Editing a minibinder against a Pseudonocardiaceae 8-oxo-dGTP diphosphatase

The starting design is a 63-residue minibinder, an opening loop followed by two helices, that lies across strands, loops and part of a helix of an 8-oxo-dGTP diphosphatase from Pseudonocardiaceae.

Target sequence: MSEPDTPADDGPRVRVYALIGHNDRLLLVKYPGHDALPGGAVRAGEPIEQALHRTLLDQLGVTITELDFCTVVEHGSSEPGEPSAAGIAFLFDVTLTDADVLVDSALPHRWAGDDELSALRPEEVRAGLIAGTLSTDRPWQTWAP

Starting design: SADFDLDVDYSDPKVKKIKLDVANEMAERWQEMEERGASDEEIREFLREMKPILKERLRKLLQ

Predicted complex (target, then binder):
Amino acid sequence: MSEPDTPADDGPRVRVYALIGHNDRLLLVKYPGHDALPGGAVRAGEPIEQALHRTLLDQLGVTITELDFCTVVEHGSSEPGEPSAAGIAFLFDVTLTDADVLVDSALPHRWAGDDELSALRPEEVRAGLIAGTLSTDRPWQTWAP
Amino acid sequence: SADFDLDVDYSDPKVKKIKLDVANEMAERWQEMEERGASDEEIREFLREMKPILKERLRKLLQ
Repeated sequence: MSEPDTPADDGPRVRVYALIGHNDRLLLVKYPGHDALPGGAVRAGEPIEQALHRTLLDQLGVTITELDFCTVVEHGSSEPGEPSAAGIAFLFDVTLTDADVLVDSALPHRWAGDDELSALRPEEVRAGLIAGTLSTDRPWQTWAP
Repeated sequence: SADFDLDVDYSDPKVKKIKLDVANEMAERWQEMEERGASDEEIREFLREMKPILKERLRKLLQ
């Protein structure tokens, strides 16, 4: 059961997310009912780093000084019996141009400590962060079996 | 068990670029497979194929 806003009714299954740390806290964006890493959908034909630059500028009004591809996380529906499609998220370590200043944005955000990730989704991202398995020197460790 | 555990300097800009290039290829292929209705099994097989490609690119950089 879906009501798509565009011809692509599946919604974007390819997403990019930024891991942005400051003072041992991680930047999260707040949505109704859950938190997420900053980022969003990759458009058809759009390089993933361009998607990351675009979504961070659009959502938070910030620009990126440096990024490094970290890893891929595959995720599926965690709801029993609910029809949904698997998704794939490309995670990046990101350094912002000015980490001390966040311009007011369309989306609420917060700097979350290690014990404040309970609402973070998708679950596979949250689990990887808690386990410490998301690393730029093991970009493929979370690859499907 | 240590194919990706070669002594690679992941802070090297050449390594970062190769990682990004492979990630973009994965993203493009996923989108193409999704558009044509590929099964989860087909997508998983594609992902398995990309790991040796990354290893070979990294191996060449080390030589």

The binder's first helix sets L20, A23, M26, A27 and W30 against a largely nonpolar target surface that includes V14, I48, F69, I88, F90 and F92. Binder K16, K19, N24, Q31 and E34 add polar contacts, while the opening loop and second helix both reach target W140.

All structures and outcomes here are computed, not measured, with each effect coming from a comparison of predicted interfaces. Every mutant edits the binder and is judged against the parent sequence, the best design up to that point.

1. Q: What follows from M to R at position 26 and A to E at position 27, both in the first helix? A: Predicted binding is far weaker. M26 lies against target V72, F90, W140 and W143, and A27 against target F90, but the mutant cannot be placed reliably. Burying charges on this nonpolar surface is probably costly, though the pair does not reveal each edit's share.

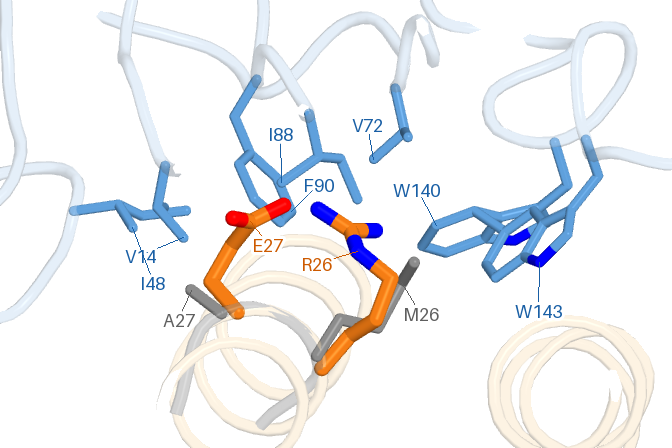
M to R at 26 and A to E at 27, overlaid on the parent's pose near target F90 and W140, with old side chains gray, new ones orange and target residues blue. Each close-up shows one of several predicted models, with close polar atoms joined by dashes; the discussion ignores those that don't recur across predictions.

2. Q: How does W to F at position 30 fare together with I to L at position 43? A: The pair is predicted to improve binding and enters the parent sequence. In the first helix, F30 keeps the tryptophan's contacts with target V14 and I88 and trades target G87 for R13 and A86. In the second, L43 grazes target R13 and A86, where I43 has no lasting contact. The smaller ring may fit better, but neither edit can be credited alone.

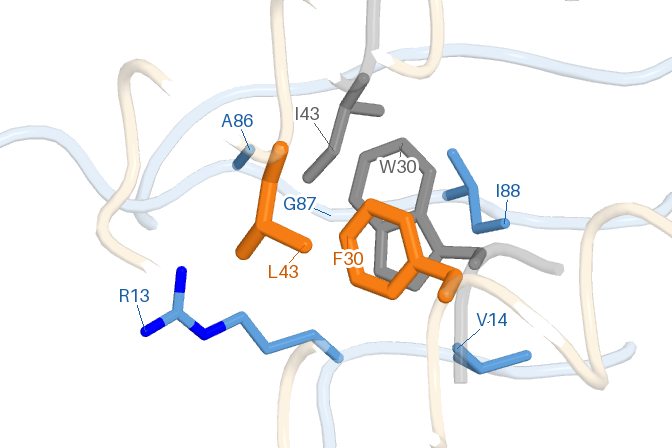
W to F at 30 and I to L at 43, with target R13, V14, A86 and I88.

3. Q: What does L to A at position 47, in the second helix, do? A: Predicted affinity decreases. L47 rests on target E74 and I88, whereas alanine only brushes target W140. A methyl group seems too short to fill the leucine's space.

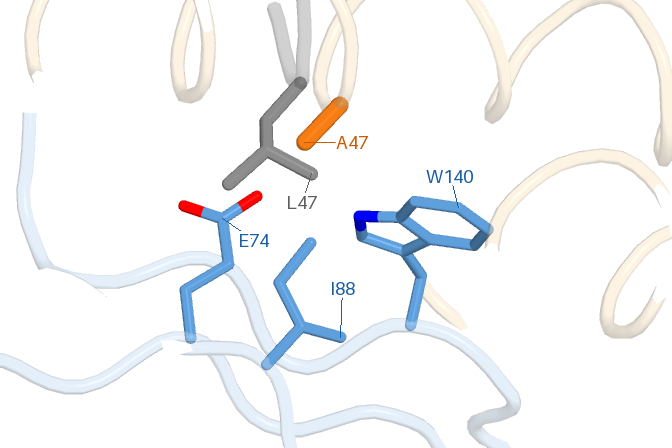
L to A at 47, beside target E74, I88 and W140.

4. Q: What about Y to M at position 10, in the loop, with K to R at position 51, in the second helix? A: The predicted effect is negative. Y10 covers target T136, D137 and P139, of which methionine reaches only D137. R51 still meets target W140 and adds W143, but lacks the lysine's hydrogen bond to target T142. Either loss could be responsible.

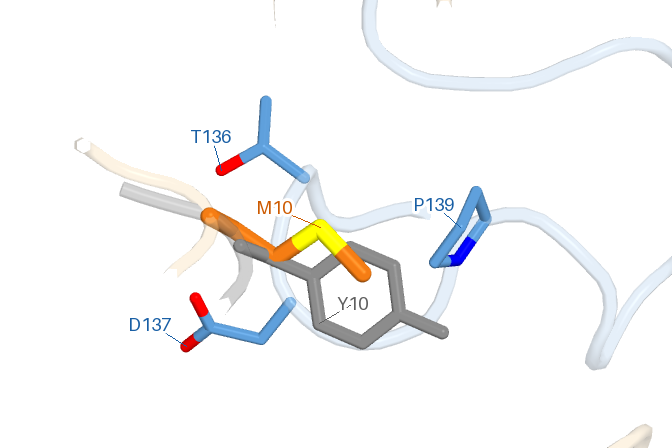
Y to M at 10, with target T136, D137 and P139.

5. Q: How does R to W at position 44, in the second helix, compare? A: It scores below the parent sequence. Arginine lies against target A86 and W143, while the new ring meets target E74 and A86. A long, flexible, positive side chain may suit the target's aromatic W143 better than a rigid indole does.

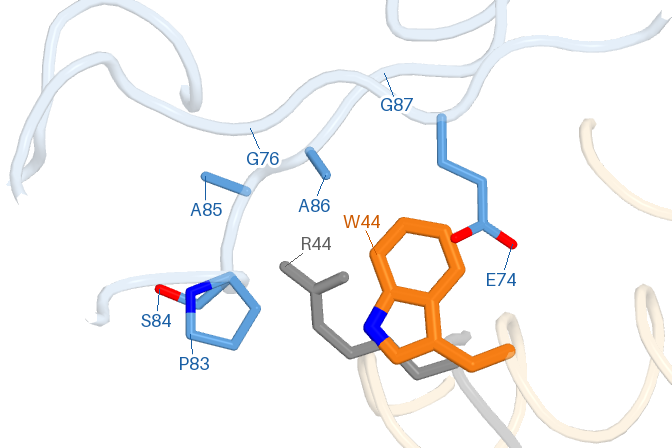
R to W at 44, near target E74, A85 and A86.

6. Q: What results from A to I at position 2 and Y to N at position 10, both in the loop? A: Predicted affinity decreases sharply. I2 loses the alanine's faint contact with target W140. N10 hydrogen-bonds to target T136 and D137 but leaves target P139. The new bonds may be a poor substitute for a broad ring, although the edit at position 2 could also contribute.

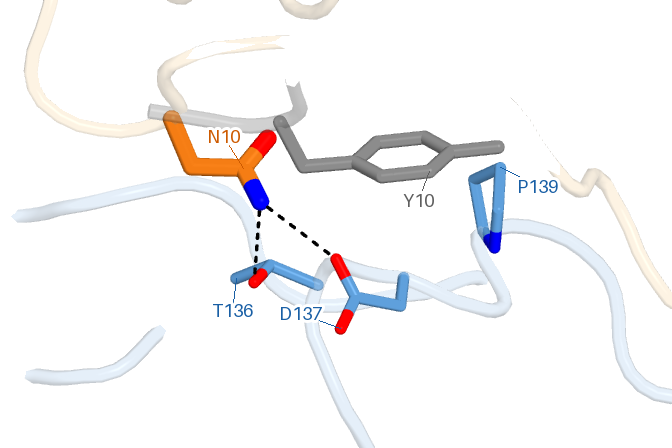
Y to N at 10, beside target T136, D137 and P139.

7. Q: What is the effect of K to R at position 14, in the first helix? A: Predicted binding is essentially unchanged, and K14 stays. Neither side chain makes lasting contact with the target, so exchanging one positive charge for another presumably matters little.

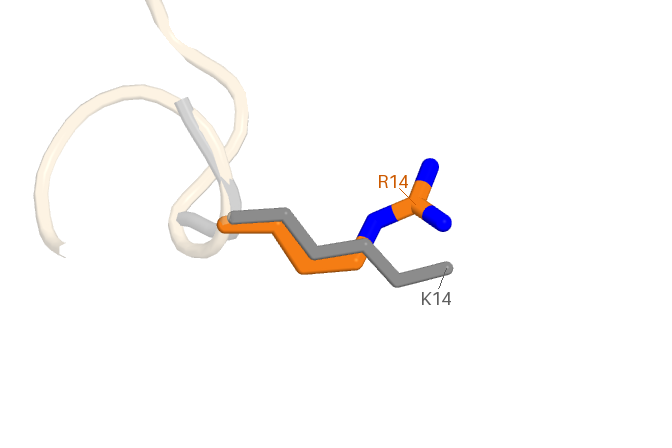
K to R at 14, with no target residue near enough to draw.

8. Q: How do Y to F at position 10 and F to L at position 30 fare? A: The mutant scores about level with the parent sequence and is not kept. F10 retains only target D137, while L30 holds target V14 and I88 and exchanges R13 and A86 for F90. The binder also shifts, forming salt bridges from its K16 to target E66 and from its K19 to target D68 as other contacts break. Gains and losses may cancel.

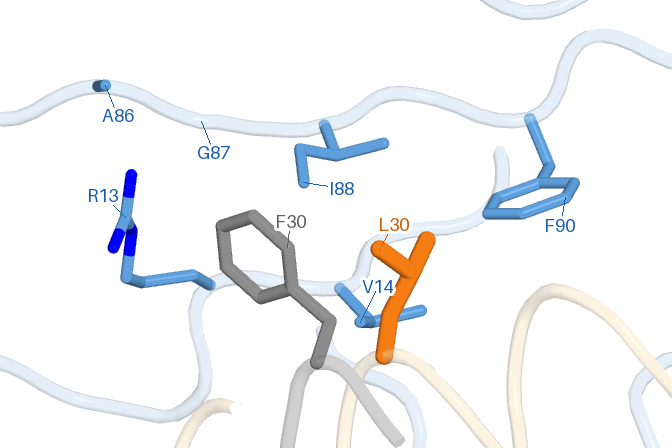
F to L at 30, among target R13, V14, A86, I88 and F90.

9. Q: What happens with K to D at position 19 and N to S at position 24, both in the first helix? A: They are predicted to impair binding severely. K19 hydrogen-bonds to the target backbone at F69, C70 and T136, whereas aspartate bonds to target W140 instead. N24 bonds to target E49 and the backbone of target I48, which serine hardly reaches. A carboxylate cannot donate hydrogen bonds as lysine does, and losing both sets of bonds plausibly explains the drop.

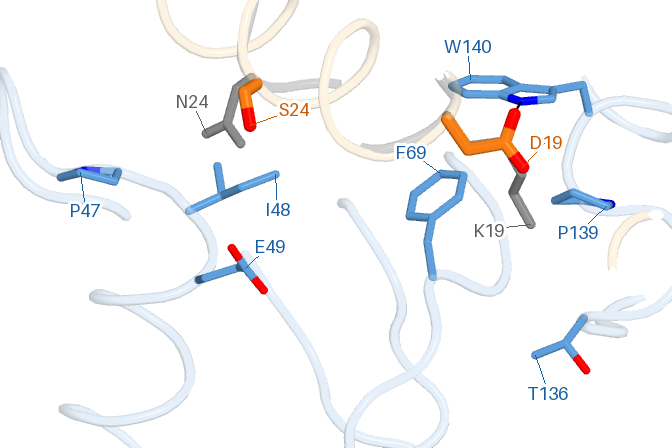
K to D at 19 and N to S at 24, with target I48, E49, F69, T136 and W140.

10. Q: What does A to K at position 23, in the first helix, do? A: The predicted effect is strongly negative. A23 nestles against target F69 and F90, and with lysine no dependable binding arrangement emerges. This aromatic patch probably offers neither room nor a partner for a long, charged side chain.

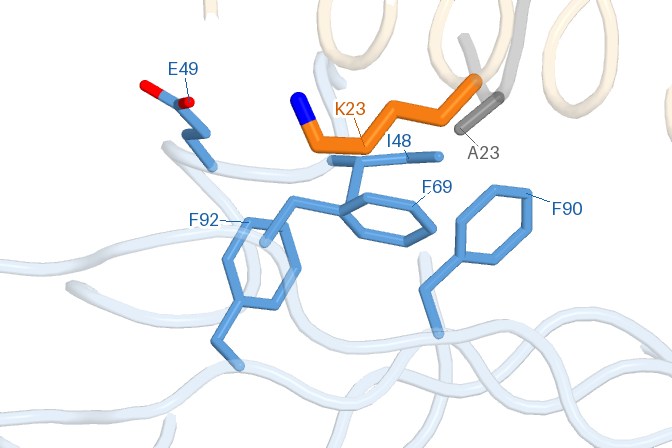
A to K at 23, near target I48, F69, F90 and F92.

11. Q: What comes of R to A at position 44? A: Predicted binding is weaker. Alanine gives up target A86 and W143 and merely skims target E74, and binder K51 loses its bond to target T142. Both a bulky and a small replacement lose target W143, suggesting that the arginine's reach is useful.

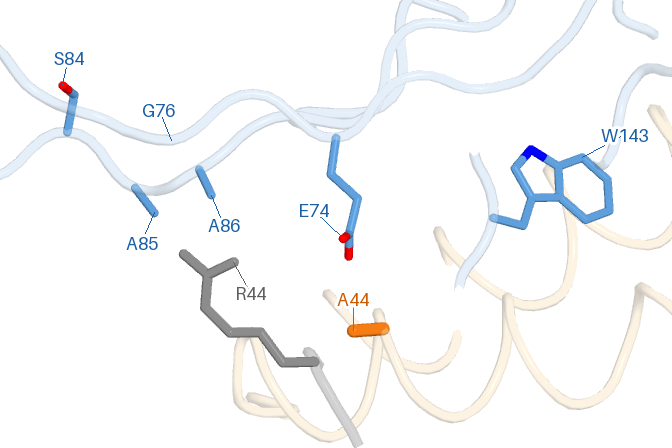
R to A at 44, with target E74, A86 and W143.

12. Q: And M to A at position 26? A: Predicted affinity increases, and A26 joins the parent sequence. Methionine touches target F90 and W140, while alanine keeps only the latter, so these contacts alone do not explain the gain. Binder K51 acquires a hydrogen bond to the backbone of target W140 as binder L54 leaves that residue. Less bulk may let the helices settle more comfortably against this target loop.

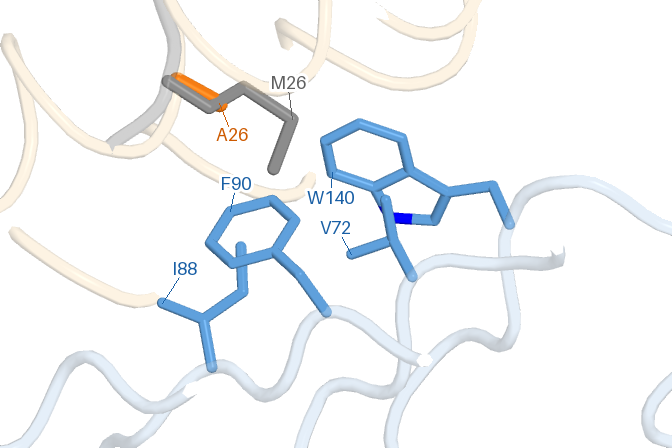
M to A at 26, among target V72, I88, F90 and W140.

13. Q: How do V to T at position 22 and A to I at position 23 fare? A: The mutant scores below the parent sequence. T22 loses a marginal contact with target W140. I23 adds target I48 and F92 to the alanine's partners, yet binder K19 loses its bonds to the target backbone at F69 and C70. The branched side chain may prop the helix away, though its effect is not separated from that of T22.

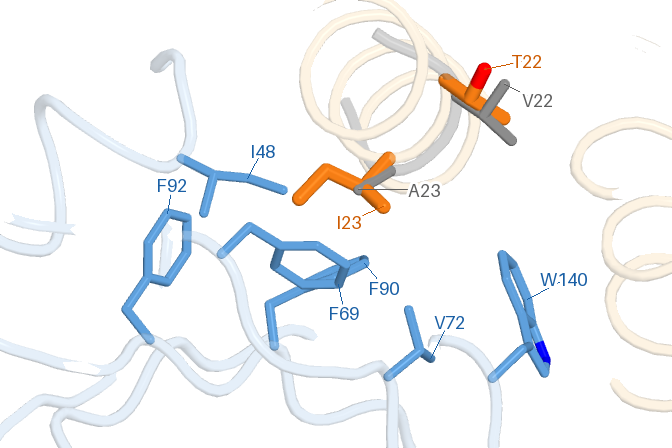
V to T at 22 and A to I at 23, with target I48, F69, F90, F92 and W140.

14. Q: What follows from D to Q at position 3, in the loop? A: The predicted effect is neutral, so D3 remains. Aspartate touches only target R138. Glutamine also meets target P139 and W140, with hydrogen bonds to the target backbone at D137 and W140. The extra contacts bring no evident benefit, perhaps because binder K51 loses its own bond to target W140.

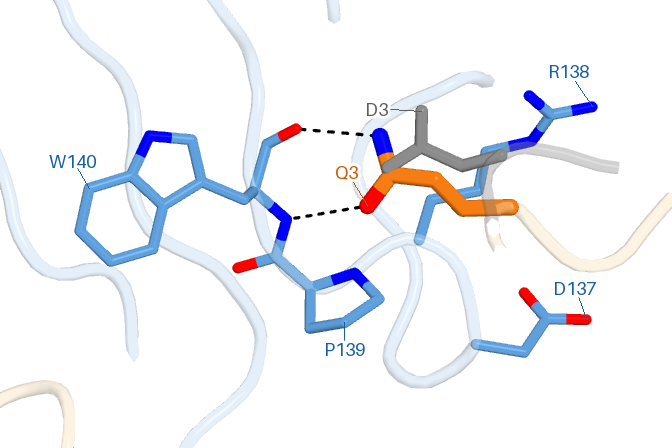
D to Q at 3, alongside target D137, R138, P139 and W140.

15. Q: What does A to E at position 27 do on its own? A: Predicted binding is much weaker. Alanine sits on target F90, and glutamate extends to target V42 and I48 as well, probably burying an unpaired charge among nonpolar groups. This edit could account for the first mutant's result, though that does not show arginine to be tolerated at position 26.

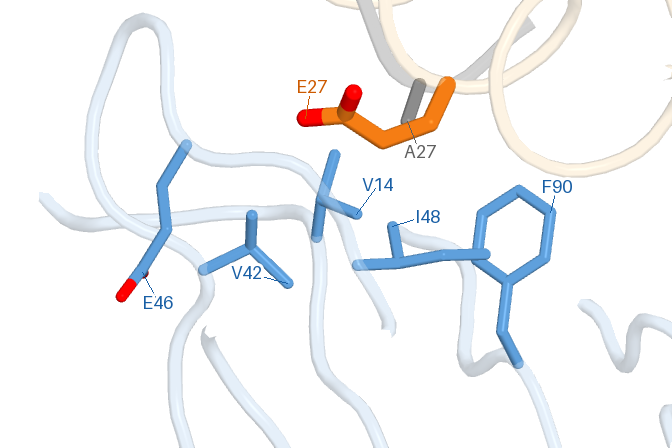
A to E at 27, near target V42, I48 and F90.

16. Q: How does L to I at position 20, in the first helix, compare? A: Predicted affinity holds about steady, and L20 is retained. Both isomers contact target I48, E49, F69 and F92, so this site appears to accept either branching pattern.

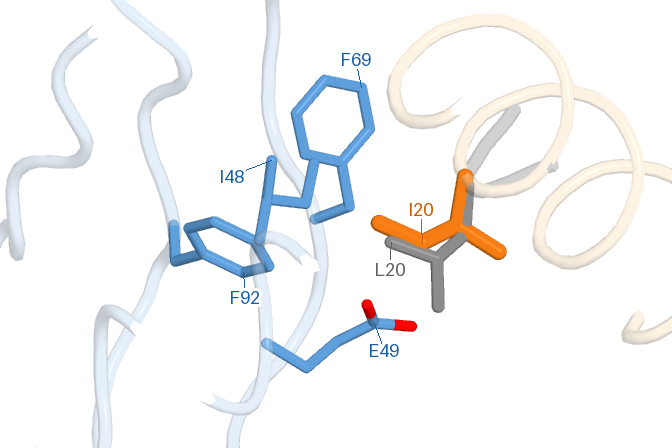
L to I at 20, with target I48, E49, F69 and F92.

17. Q: What results from R to Y at position 44 with L to A at position 47? A: The pair is predicted to impair binding greatly. Y44 preserves contact with target A86 and W143, but its hydrogen bond goes to the backbone of target H75 instead of A85. A47 keeps target E74 and bonds through its backbone to target W140, yet loses target I88. Binder E34 also loses its salt bridge to target R13. Alanine at 47 is unfavorable by itself in an earlier parent sequence, so the tyrosine's share is uncertain.

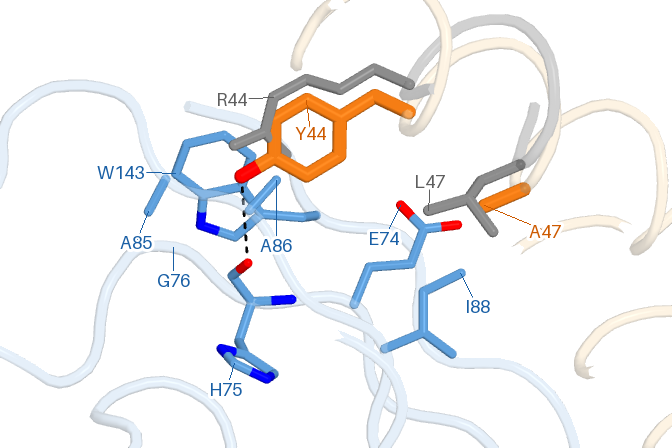
R to Y at 44 and L to A at 47, with target E74, H75, A86, I88 and W143.

The best design overall is mutant 12, which carries W to F at position 30, I to L at position 43 and M to A at position 26. It scores far above the starting design, and its interface is predicted with confidence.

Final design: SADFDLDVDYSDPKVKKIKLDVANEAAERFQEMEERGASDEELREFLREMKPILKERLRKLLQ

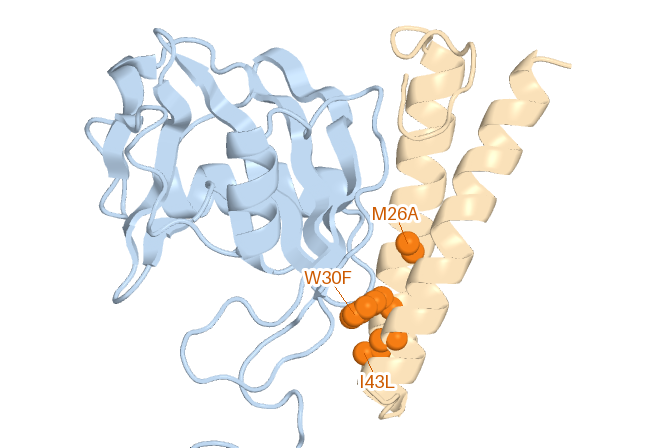
The final complex, with the target pale blue, the binder pale orange and side chains that differ from the start as orange spheres.

Against this target, the predictions favor a first helix with small side chains at its center: alanine at binder positions 23, 26 and 27, facing target F69, F90 and W140. Larger nonpolar residues flank them, with leucine or isoleucine at 20 and phenylalanine at 30, whose benefit is seen only together with leucine at 43. Binder K19 and N24 appear to secure this helix by hydrogen bonds to the target backbone.

Around that core, the predictions favor an aromatic ring at binder position 10 and, in the second helix, arginine at 44 and leucine at 47, reaching target W143 and I88 respectively. Binder K51 adds hydrogen bonds to target W140 and T142, although positions 10 and 51 are tested only in paired edits.

The clearest thing to avoid is charge on the nonpolar face, as with lysine at binder position 23 or glutamate at 27. Trimming 44 or 47 to alanine, or giving up the target backbone bonds made by 19 and 24, is also predicted to weaken binding. Additional contacts are no guarantee of a gain, especially when they displace existing hydrogen bonds.